# Mutating a helical minibinder against a radical SAM protein

The binder covers a broad surface of a radical SAM protein from Acidobacteriota: strands bearing both hydrophobic and polar side chains, bordered by loops and helices with aromatic and basic residues. The binder has 68 residues in two helices, with helix 1 making most of the contacts.

Target sequence: MENLLPTPGFNFVSPVRVDPGAQTGPHANTTASSPFVARESPGSLHASSCNRVPEPAKLVGIARLAQSSPRVRERTGVEYFSLPARSALNRESSGRMPFAWTLNPYRGCEFGCKYCYARYTHEFMELHDGLEFERKIFAKLGSPELLRAELRRARDGGLPIALGTATDPYQPAEKQFEVTRGMLKVLGEFEDLDFSITTKSTLILRDIDLLVPLARRHRLNVHITVTTVDSGLARLMEPKAPPPIMRLEAVRHLVSAGIRTGVNAAPIIPGLTDSPTQLEHLARAASEHGAQFLLGMVLFLMPSAMAQFMPFLEKQRPDLVRRYRKLYRHSAYLPAEYKDSISTLVTELRARYGLDGRREESAIAPLHRQYALAFA

Starting binder: DDLDDLAEQMEQLMAMKQFMEQRFQMYEMRNSNDDDRRRIRRMQRRQNRFFYDAFAFLEDQFERLRRR

Predicted starting complex, target first:
């Protein structure tokens, strides 16, 4: 085990084996962290509920949260809950990654992406092969108010913030609960923040009225996820997300409104979205819709995620199964030769199609300083 | 509950990993000379090892608690 403690001012500790007995002491009896919110009768098992939890050895993660959280709404195949959040910014609760803050308005994500790491990690921990991550959505209804207080305390140090890295902030739940919109209003009360928004949803266009002023007051980047321009493949991989052309049209609208917007081609999936022809078609489409940069990261598969991704691959592309077992046999990361070839291609496409992020970057702290603080 | 704490840690680690990768891509777009690219790749390898080890540790801890 390596000691990863950063320099003063950051509170990242080395990963250590969690002692189950040692974790009960610092719970702080003074916390008002009751999960109950008054909008719905807790434990209502009315006949309209489709959630019939089998008698497993124990419930964990999202399944346990569903049992102990007030249900707010149900529609066909999806249950919505309110979640009393302990914090909005994921720094105070984690303490383990002080070089960046993440902001996720929801837990769970309705888009059903077959490659989603957040989905597979939760499914692994919940003891179920079900679709709990995409069928039980927890809205952090009080988190905009928490965000305001946290930003007042945390403004020092030029904190970078990522909105939508573990859940899509514009998933269908956002139409009803508007937690993301509430967070944007809070961000508008501040100046000179550095933040990004990542989404594959076109619902972000609803919030252009807030994003335009935010782009003037802050360093704002919007990342629209488009894994492929092949609509058939996108439908297989992302069954509940908007078609690729609709996402590209959202890029055009955002850029026309003066909002720095690029295409996030992540993940690049071996044998499915990684050919030079496919990536060139994507880069050309991004450029034609006014995208200002292209991000391209390759698929990461921990052993647990590999087991959960493989049924999709076996059904759709059985010819790739042996290759995937070989590519990920010793690591969740793809081999360096593969990553280098993709990086070279993406770099060439950025230059060819004007997707290299040309603009002033002087106000953003150099990346190596952030890494020195996190990994010293 | 210890399992719930591990699930929250895993979610945050994933969110952080994705954010850090996005920031590397933005920095990489700005830096095209060979010395910078070599430095960036070393930093990426160190980051990749850190996240892999952290994910593996949390998954192992989860498995051990689940068996109890």
């Amino acid at each position: 085990m390596e000691n990863l403690l950063p320099t003063p001012g950051f509170n990242f500790v080395s990963p250590v084996r969690v002692d189950p007995g040692a974790q009960t002491g610092p719970h702080a009896n003074t916390t008002a962290s009751s999960p109950f919110v008054a909008r719905e009768s807790p434990g209502s098992l009315h006949a309209s509920s489709c959630n019939r939890v089998p008698e497993p050895a124990k419930l964990v993660g999202i399944a346990r949260l569903a049992q102990s959280s007030p249900r707010v709404r149900e529609r066909t195949g999806v249950e919505y809950f309110s979640l009393p959040a302990r914090s909005a910014l994921n720094r105070e609760s984690s303490g383990r990654m002080p070089f960046a803050w993440t902001l996720n308005p929801y837990r769970g994500c309705e888009f059903g992406c077959k490659y989603c790491y957040a989905r597979y990690t939760h499914e692994f921990m919940e003891l179920h092969d079900g679709l709990e991550f995409e069928r039980k959505i927890f809205a952090k209804l009080g988190s905009p108010e928490l965000l305001r207080a946290e930003l007042r305390r945390a403004r020092d140090g030029g904190l970078p913030i990522a909105l939508g890295t573990a859940t899509d902030p514009y998933q269908p739940a956002e139409k009803q609960f508007e937690v993301t919109r509430g967070m944007l209003k809070v961000l508008g009360e501040f100046e000179d923040l550095d933040f990004s928004i990542t989404t594959k949803s076109t619902l972000i266009l609803r919030d252009i009225d807030l994003l335009v002023p935010l782009a003037r007051r802050h360093r704002l980047n919007v990342h629209i996820t488009v894994t492929t321009v092949d609509s058939g493949l996108a439908r297989l991989m992302e069954p509940k997300a908007p078609p690729p052309i609709m996402r590209l049209e959202a890029v055009r609208h955002l850029v026309s409104a003066g909002i720095r917007t690029g295409v996030n081609a992540a993940p690049i999936i071996p044998g499915l979205t990684d050919s030079p022809t496919q990536l060139e078609h994507l880069a050309r489409a991004a450029s034609e819709h006014g995208a200002q940069f292209l991000l391209g990261m390759v698929l990461f598969l921990m052993p647990s995620a590999m087991a959960q991704f493989m049924p999709f691959l076996e059904k759709q592309r059985p010819d790739l199964v042996r290759r995937y077992r070989k590519l990920y046999r010793h690591s969740a990361y793809l081999p360096a030769e593969y990553k280098d070839s993709i990086s070279t291609l993406v770099t060439e496409l950025r230059a060819r199609y004007g997707l290299d992020g040309r603009r002033e970057e002087s106000a953003i702290a150099p990346l190596h300083r952030q890494y020195a603080l996190a990994f010293a | 509950d210890d399992l719930d704490d591990l699930a929250e840690q895993m979610e945050q680690l994933m969110a952080m990993k994705q954010f850090m990768e996005q920031r590397f891509q933005m920095y990489e777009m700005r830096n095209s000379n060979d010395d910078d690219r070599r430095r960036i790749r070393r930093m990426q390898r160190r980051q990749n090892r850190f996240f892999y080890d952290a994910f593996a540790f949390l998954e192992d801890q989860f498995e051990r608690l689940r068996r109890r």

All structures and binding outcomes here are computed predictions, not measurements. Each design modifies the current lead, the best binder so far. Mutated residues always belong to the binder, and their contact partners to the target.

## Design 1: M14→Q and F24→N

In helix 1, M14 rests against target Y117, A118 and T121, and F24 against Y371. The variant's predicted affinity decreases, so the starting binder remains the current lead.

The model cannot place this variant reliably. Swapping two hydrophobic side chains for amides probably costs nonpolar packing, though their effects cannot be separated.

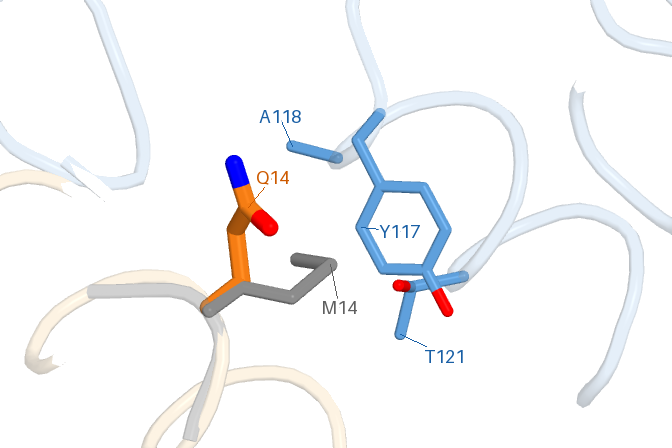
M14→Q beside target Y117, A118 and T121, with the old side chain gray, the new one orange and target residues blue. Only one of the repeated predictions is pictured each time, with dashes for its possible hydrogen bonds; the text follows the consensus of the predictions, so the two can differ.

## Design 2: E59→L and Q61→F

In helix 2, E59 touches target F124 and hydrogen-bonds to S304, while Q61 has no consistent partner. With both mutations, modeled affinity falls far below the current lead's, and the pair is dropped.

No dependable binding geometry emerges. Leucine cannot make glutamate's hydrogen bond, which may contribute.

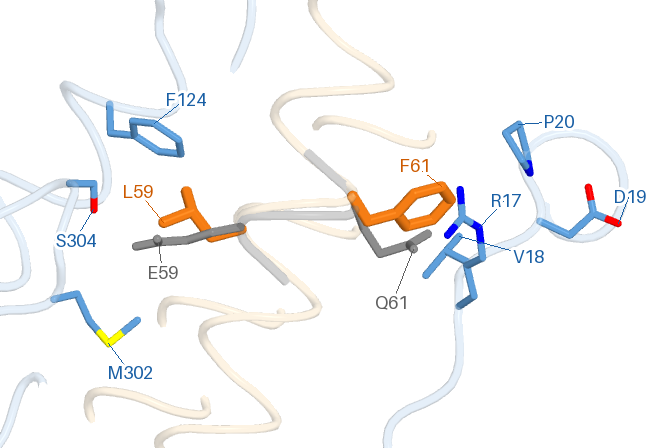
E59→L and Q61→F, overlaid on the earlier pose, near target V18, F124, M302 and S304.

## Design 3: E21→R and F51→W

E21 in helix 1 contacts target M297, and F51 in helix 2 contacts M97. I'd call this pair a heavy loser for predicted binding, and the current lead stays.

The variant's placement is uncertain. Both side chains grow and one reverses charge, so crowding or electrostatic mismatch is plausible.

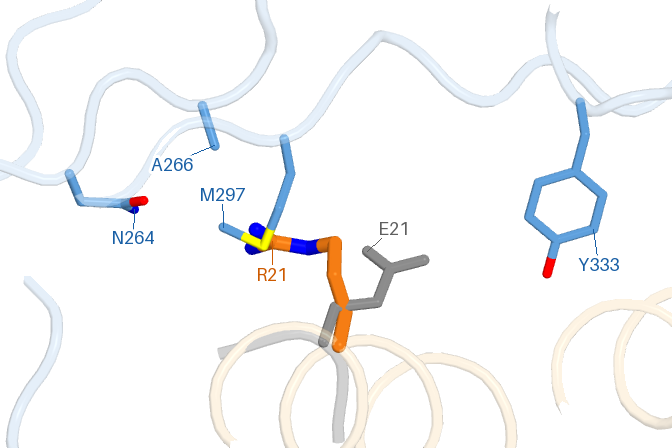
E21→R, overlaid on the earlier pose, near target N264, M297 and Y333.

## Design 4: K17→F and Y52→F

K17 in helix 1 lies against target F300 and Y333. Y52 in helix 2 touches M302, S331, A332 and Y333. Here's the takeaway: predicted binding holds about steady, and the current lead stays.

F17 keeps both aromatic partners, while F52 keeps only A332 and Y333. The binder shifts, gaining and losing contacts elsewhere. Phenylalanine may be standing in for lysine's hydrocarbon stem.

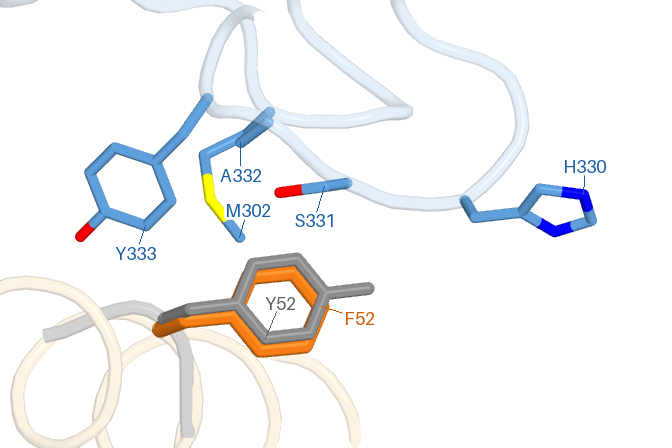
Y52→F beside target M302, S331, A332 and Y333.

## Design 5: E8→D and M10→L

Early in helix 1, E8 forms a salt bridge with target R86, and M10 touches T121 and M125. The variant's predicted affinity increases, making it the current lead.

D8 pairs with target R107 instead, and L10 sits against Y120 and T121. As the binder shifts, its E11 gains a salt bridge to K140 and its M26 and R30 reach I364, although some packing is lost elsewhere. The shorter side chains may seat the helix better, but neither earns the credit alone.

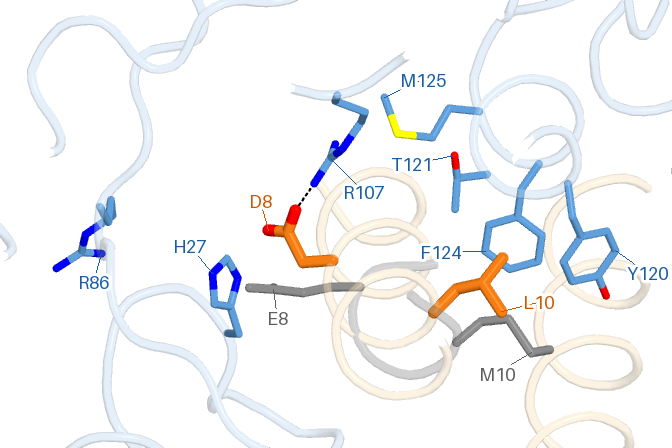
E8→D and M10→L among target R86, R107, Y120, T121 and M125.

## Design 6: Q22→I and R66→L

Q22 in helix 1 hydrogen-bonds to target T198 and touches H223, L295 and M297, all on strands. R66 in helix 2 only grazes S48. With these mutations, modeled affinity drops far below the current lead's, and both are discarded.

The binder takes a different pose, with I22 against target Y117, M297 and F300 and L66 lacking a stable partner. Isoleucine cannot supply the amide's hydrogen bond, which may help position the helix.

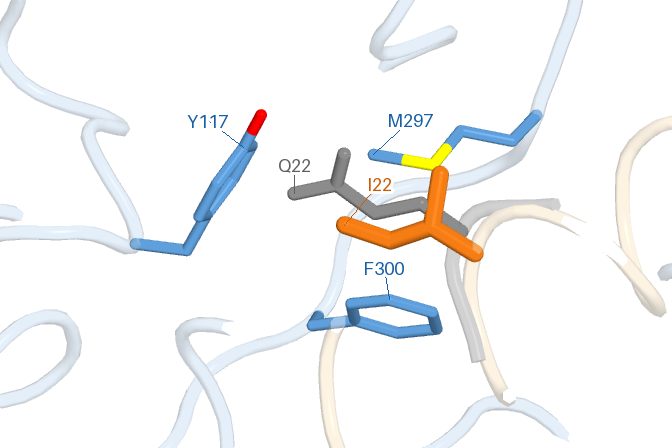
Q22→I near target Y117, M297 and F300, with the old binder overlaid on the new pose.

## Design 7: M16→Q and R23→Q

In helix 1, M16 nestles against target M97 and A100, and R23 forms a salt bridge with D194. I'd call this pair a big loser for predicted binding, so neither carries forward.

In a shifted pose, Q16 hydrogen-bonds to the A100 backbone and Q23 touches Y371. The new contacts apparently fail to repay the lost hydrophobic packing and charge pairing.

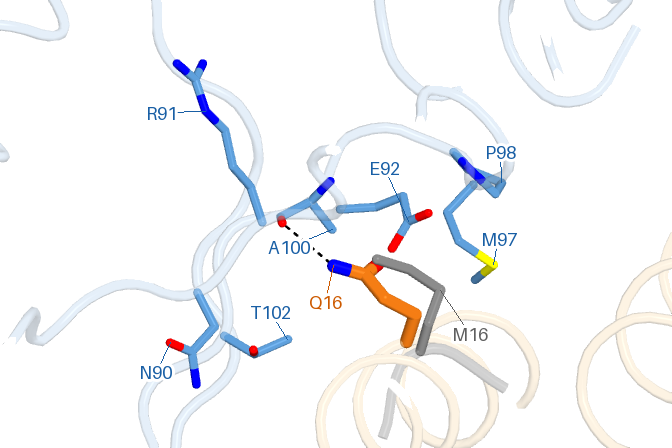
M16→Q near target E92, M97 and A100.

## Design 8: Y52→E and E63→D

In helix 2, Y52 covers target M302, S331, A332 and Y333, while E63 makes no lasting contact. The takeaway: predicted binding deteriorates, and the current lead stands.

E52 hydrogen-bonds to S331 and the A332 backbone and still touches Y333, but loses M302. This loop patch probably suits an aromatic ring better than a carboxylate, which is costly to remove from water.

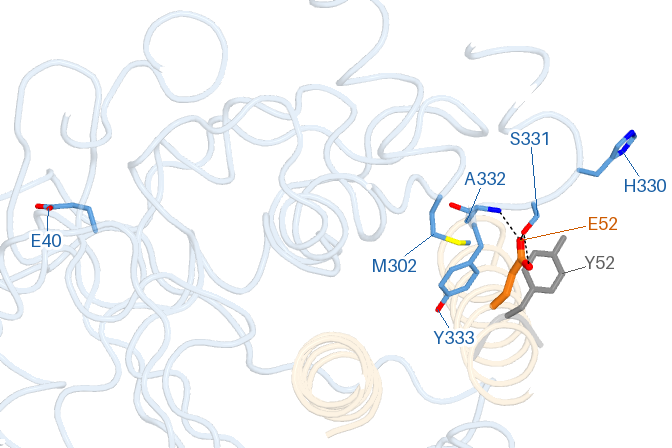
Y52→E beside target M302, S331, A332 and Y333.

## Design 9: Q9→A and D53→R

Neither Q9 in helix 1 nor D53 in helix 2 consistently touches the target. The variant's predicted affinity decreases sharply, and it is set aside.

Neither new residue finds a regular partner. The binder shifts, and its A15 loses a backbone hydrogen bond to target T165. Contacts at the mutated sites do not explain the loss.

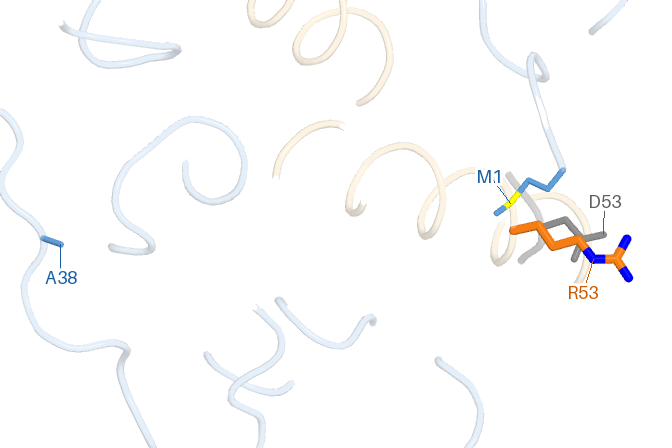
D53→R with target M1 and A38.

## Design 10: F51→L and F55→Y

In helix 2, F51 leans on target M97, and F55 on F300 and M302. With both mutations, modeled affinity is far below that of the current lead, which is retained.

L51 still touches M97, while Y55 trades F300 for Y120. The binder moves, losing contacts that include its E11 salt bridge to K140. Reshaping this face of helix 2 may disturb the seating of helix 1.

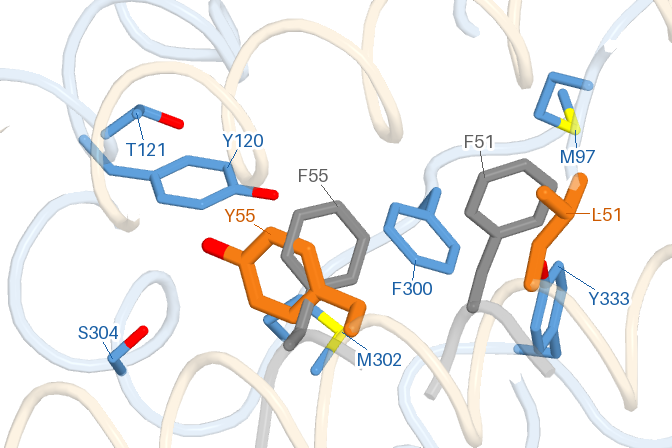
F51→L and F55→Y among target M97, Y120, F300 and M302.

## Design 11: Q12→N and N48→E

Q12 in helix 1 touches target N90, and N48 in helix 2 touches Y333. I'd call this pair a winner for predicted binding, and it becomes the current lead.

Both contacts persist, and E48 adds a salt bridge to target K339. With a shift in pose, binder A15, M16 and R23 gain packing against A166, E92 and P160, respectively. The new charge pair is a plausible cause, but the shorter N12 may also help.

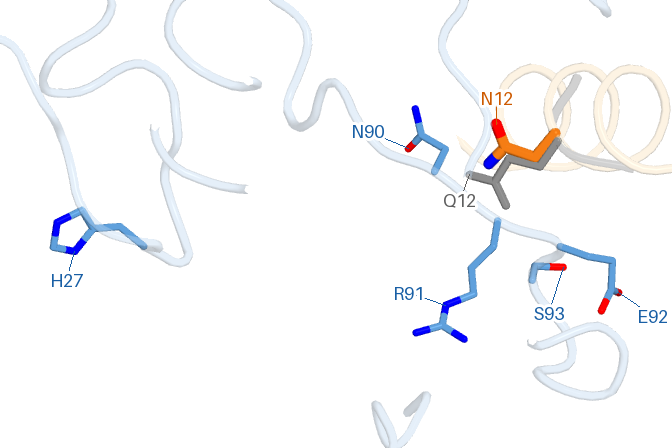
Q12→N beside target N90, R91, E92 and S93.

## Design 12: M26→H and E63→D

M26 in helix 1 lies against target F293, L295 and I364, while E63 in helix 2 has no fixed partner. Here's the takeaway: computed binding is about level, so the current lead stays.

H26 keeps those partners and adds a hydrogen bond to target H223, while binder M29 loses L295. E63→D seems tolerated here, which suggests, without isolating it, that Y52→E drove the decline in design 8.

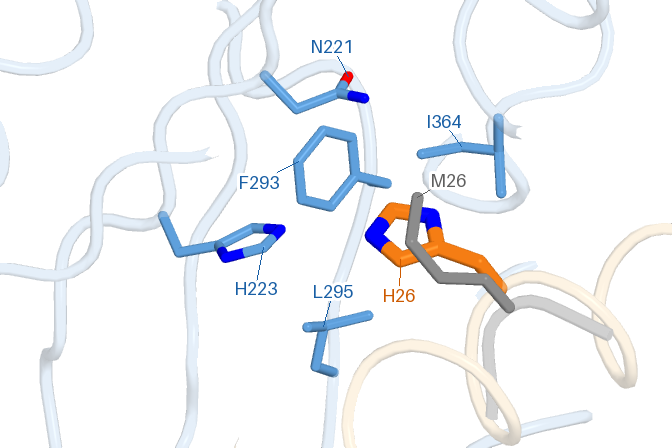
M26→H among target H223, F293, L295 and I364.

## Design 13: E11→F and Q25→G

In helix 1, E11 forms salt bridges with target R107 and K140. Q25 lies along L295, G296 and M297, hydrogen-bonding to the G296 backbone and to R350. The variant's predicted affinity decreases steeply, and it is dropped.

F11 touches R107 and A166 but cannot pair charges, and G25 only brushes L295 and R350. Removing two polar anchors probably explains the fall, and glycine may also loosen the helix.

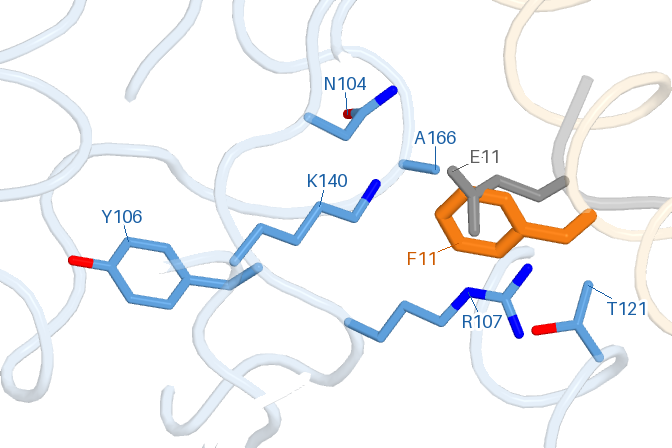
E11→F near target R107, K140 and A166.

## What this target wants from a binder

Design 11 is the best overall. It carries E8→D, M10→L, Q12→N and N48→E, and is predicted to bind far better than the starting binder.

Final binder: DDLDDLADQLENLMAMKQFMEQRFQMYEMRNSNDDDRRRIRRMQRRQERFFYDAFAFLEDQFERLRRR

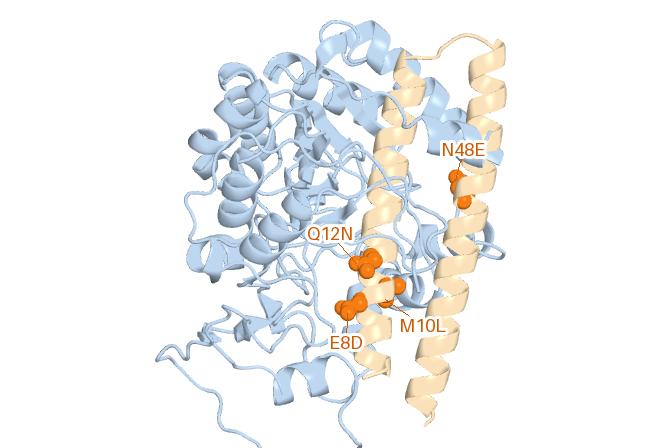
The final complex, with the target pale blue, the binder pale orange and side chains that differ from the start as orange spheres.

Because mutations come in pairs, preferences at single positions are inferences. The predictions favor complementary charges: acids at binder positions 8 and 11 facing the target's R107 and K140 patch, an acid at 48 facing K339, and arginine at 23 facing D194. They also favor glutamines at 22 and 25 to hydrogen-bond with the strands, and asparagine at 12 beside target N90.

For packing, the predictions favor hydrophobic side chains at binder positions 10, 14, 16 and 24, phenylalanines at 51 and 55, and an aromatic ring at 52. Position 17 appears to accept phenylalanine, and 26 histidine. The predictions argue against stripping polar anchors, exchanging the core hydrophobic groups for amides or acids, and assuming that positions without contacts are free to change.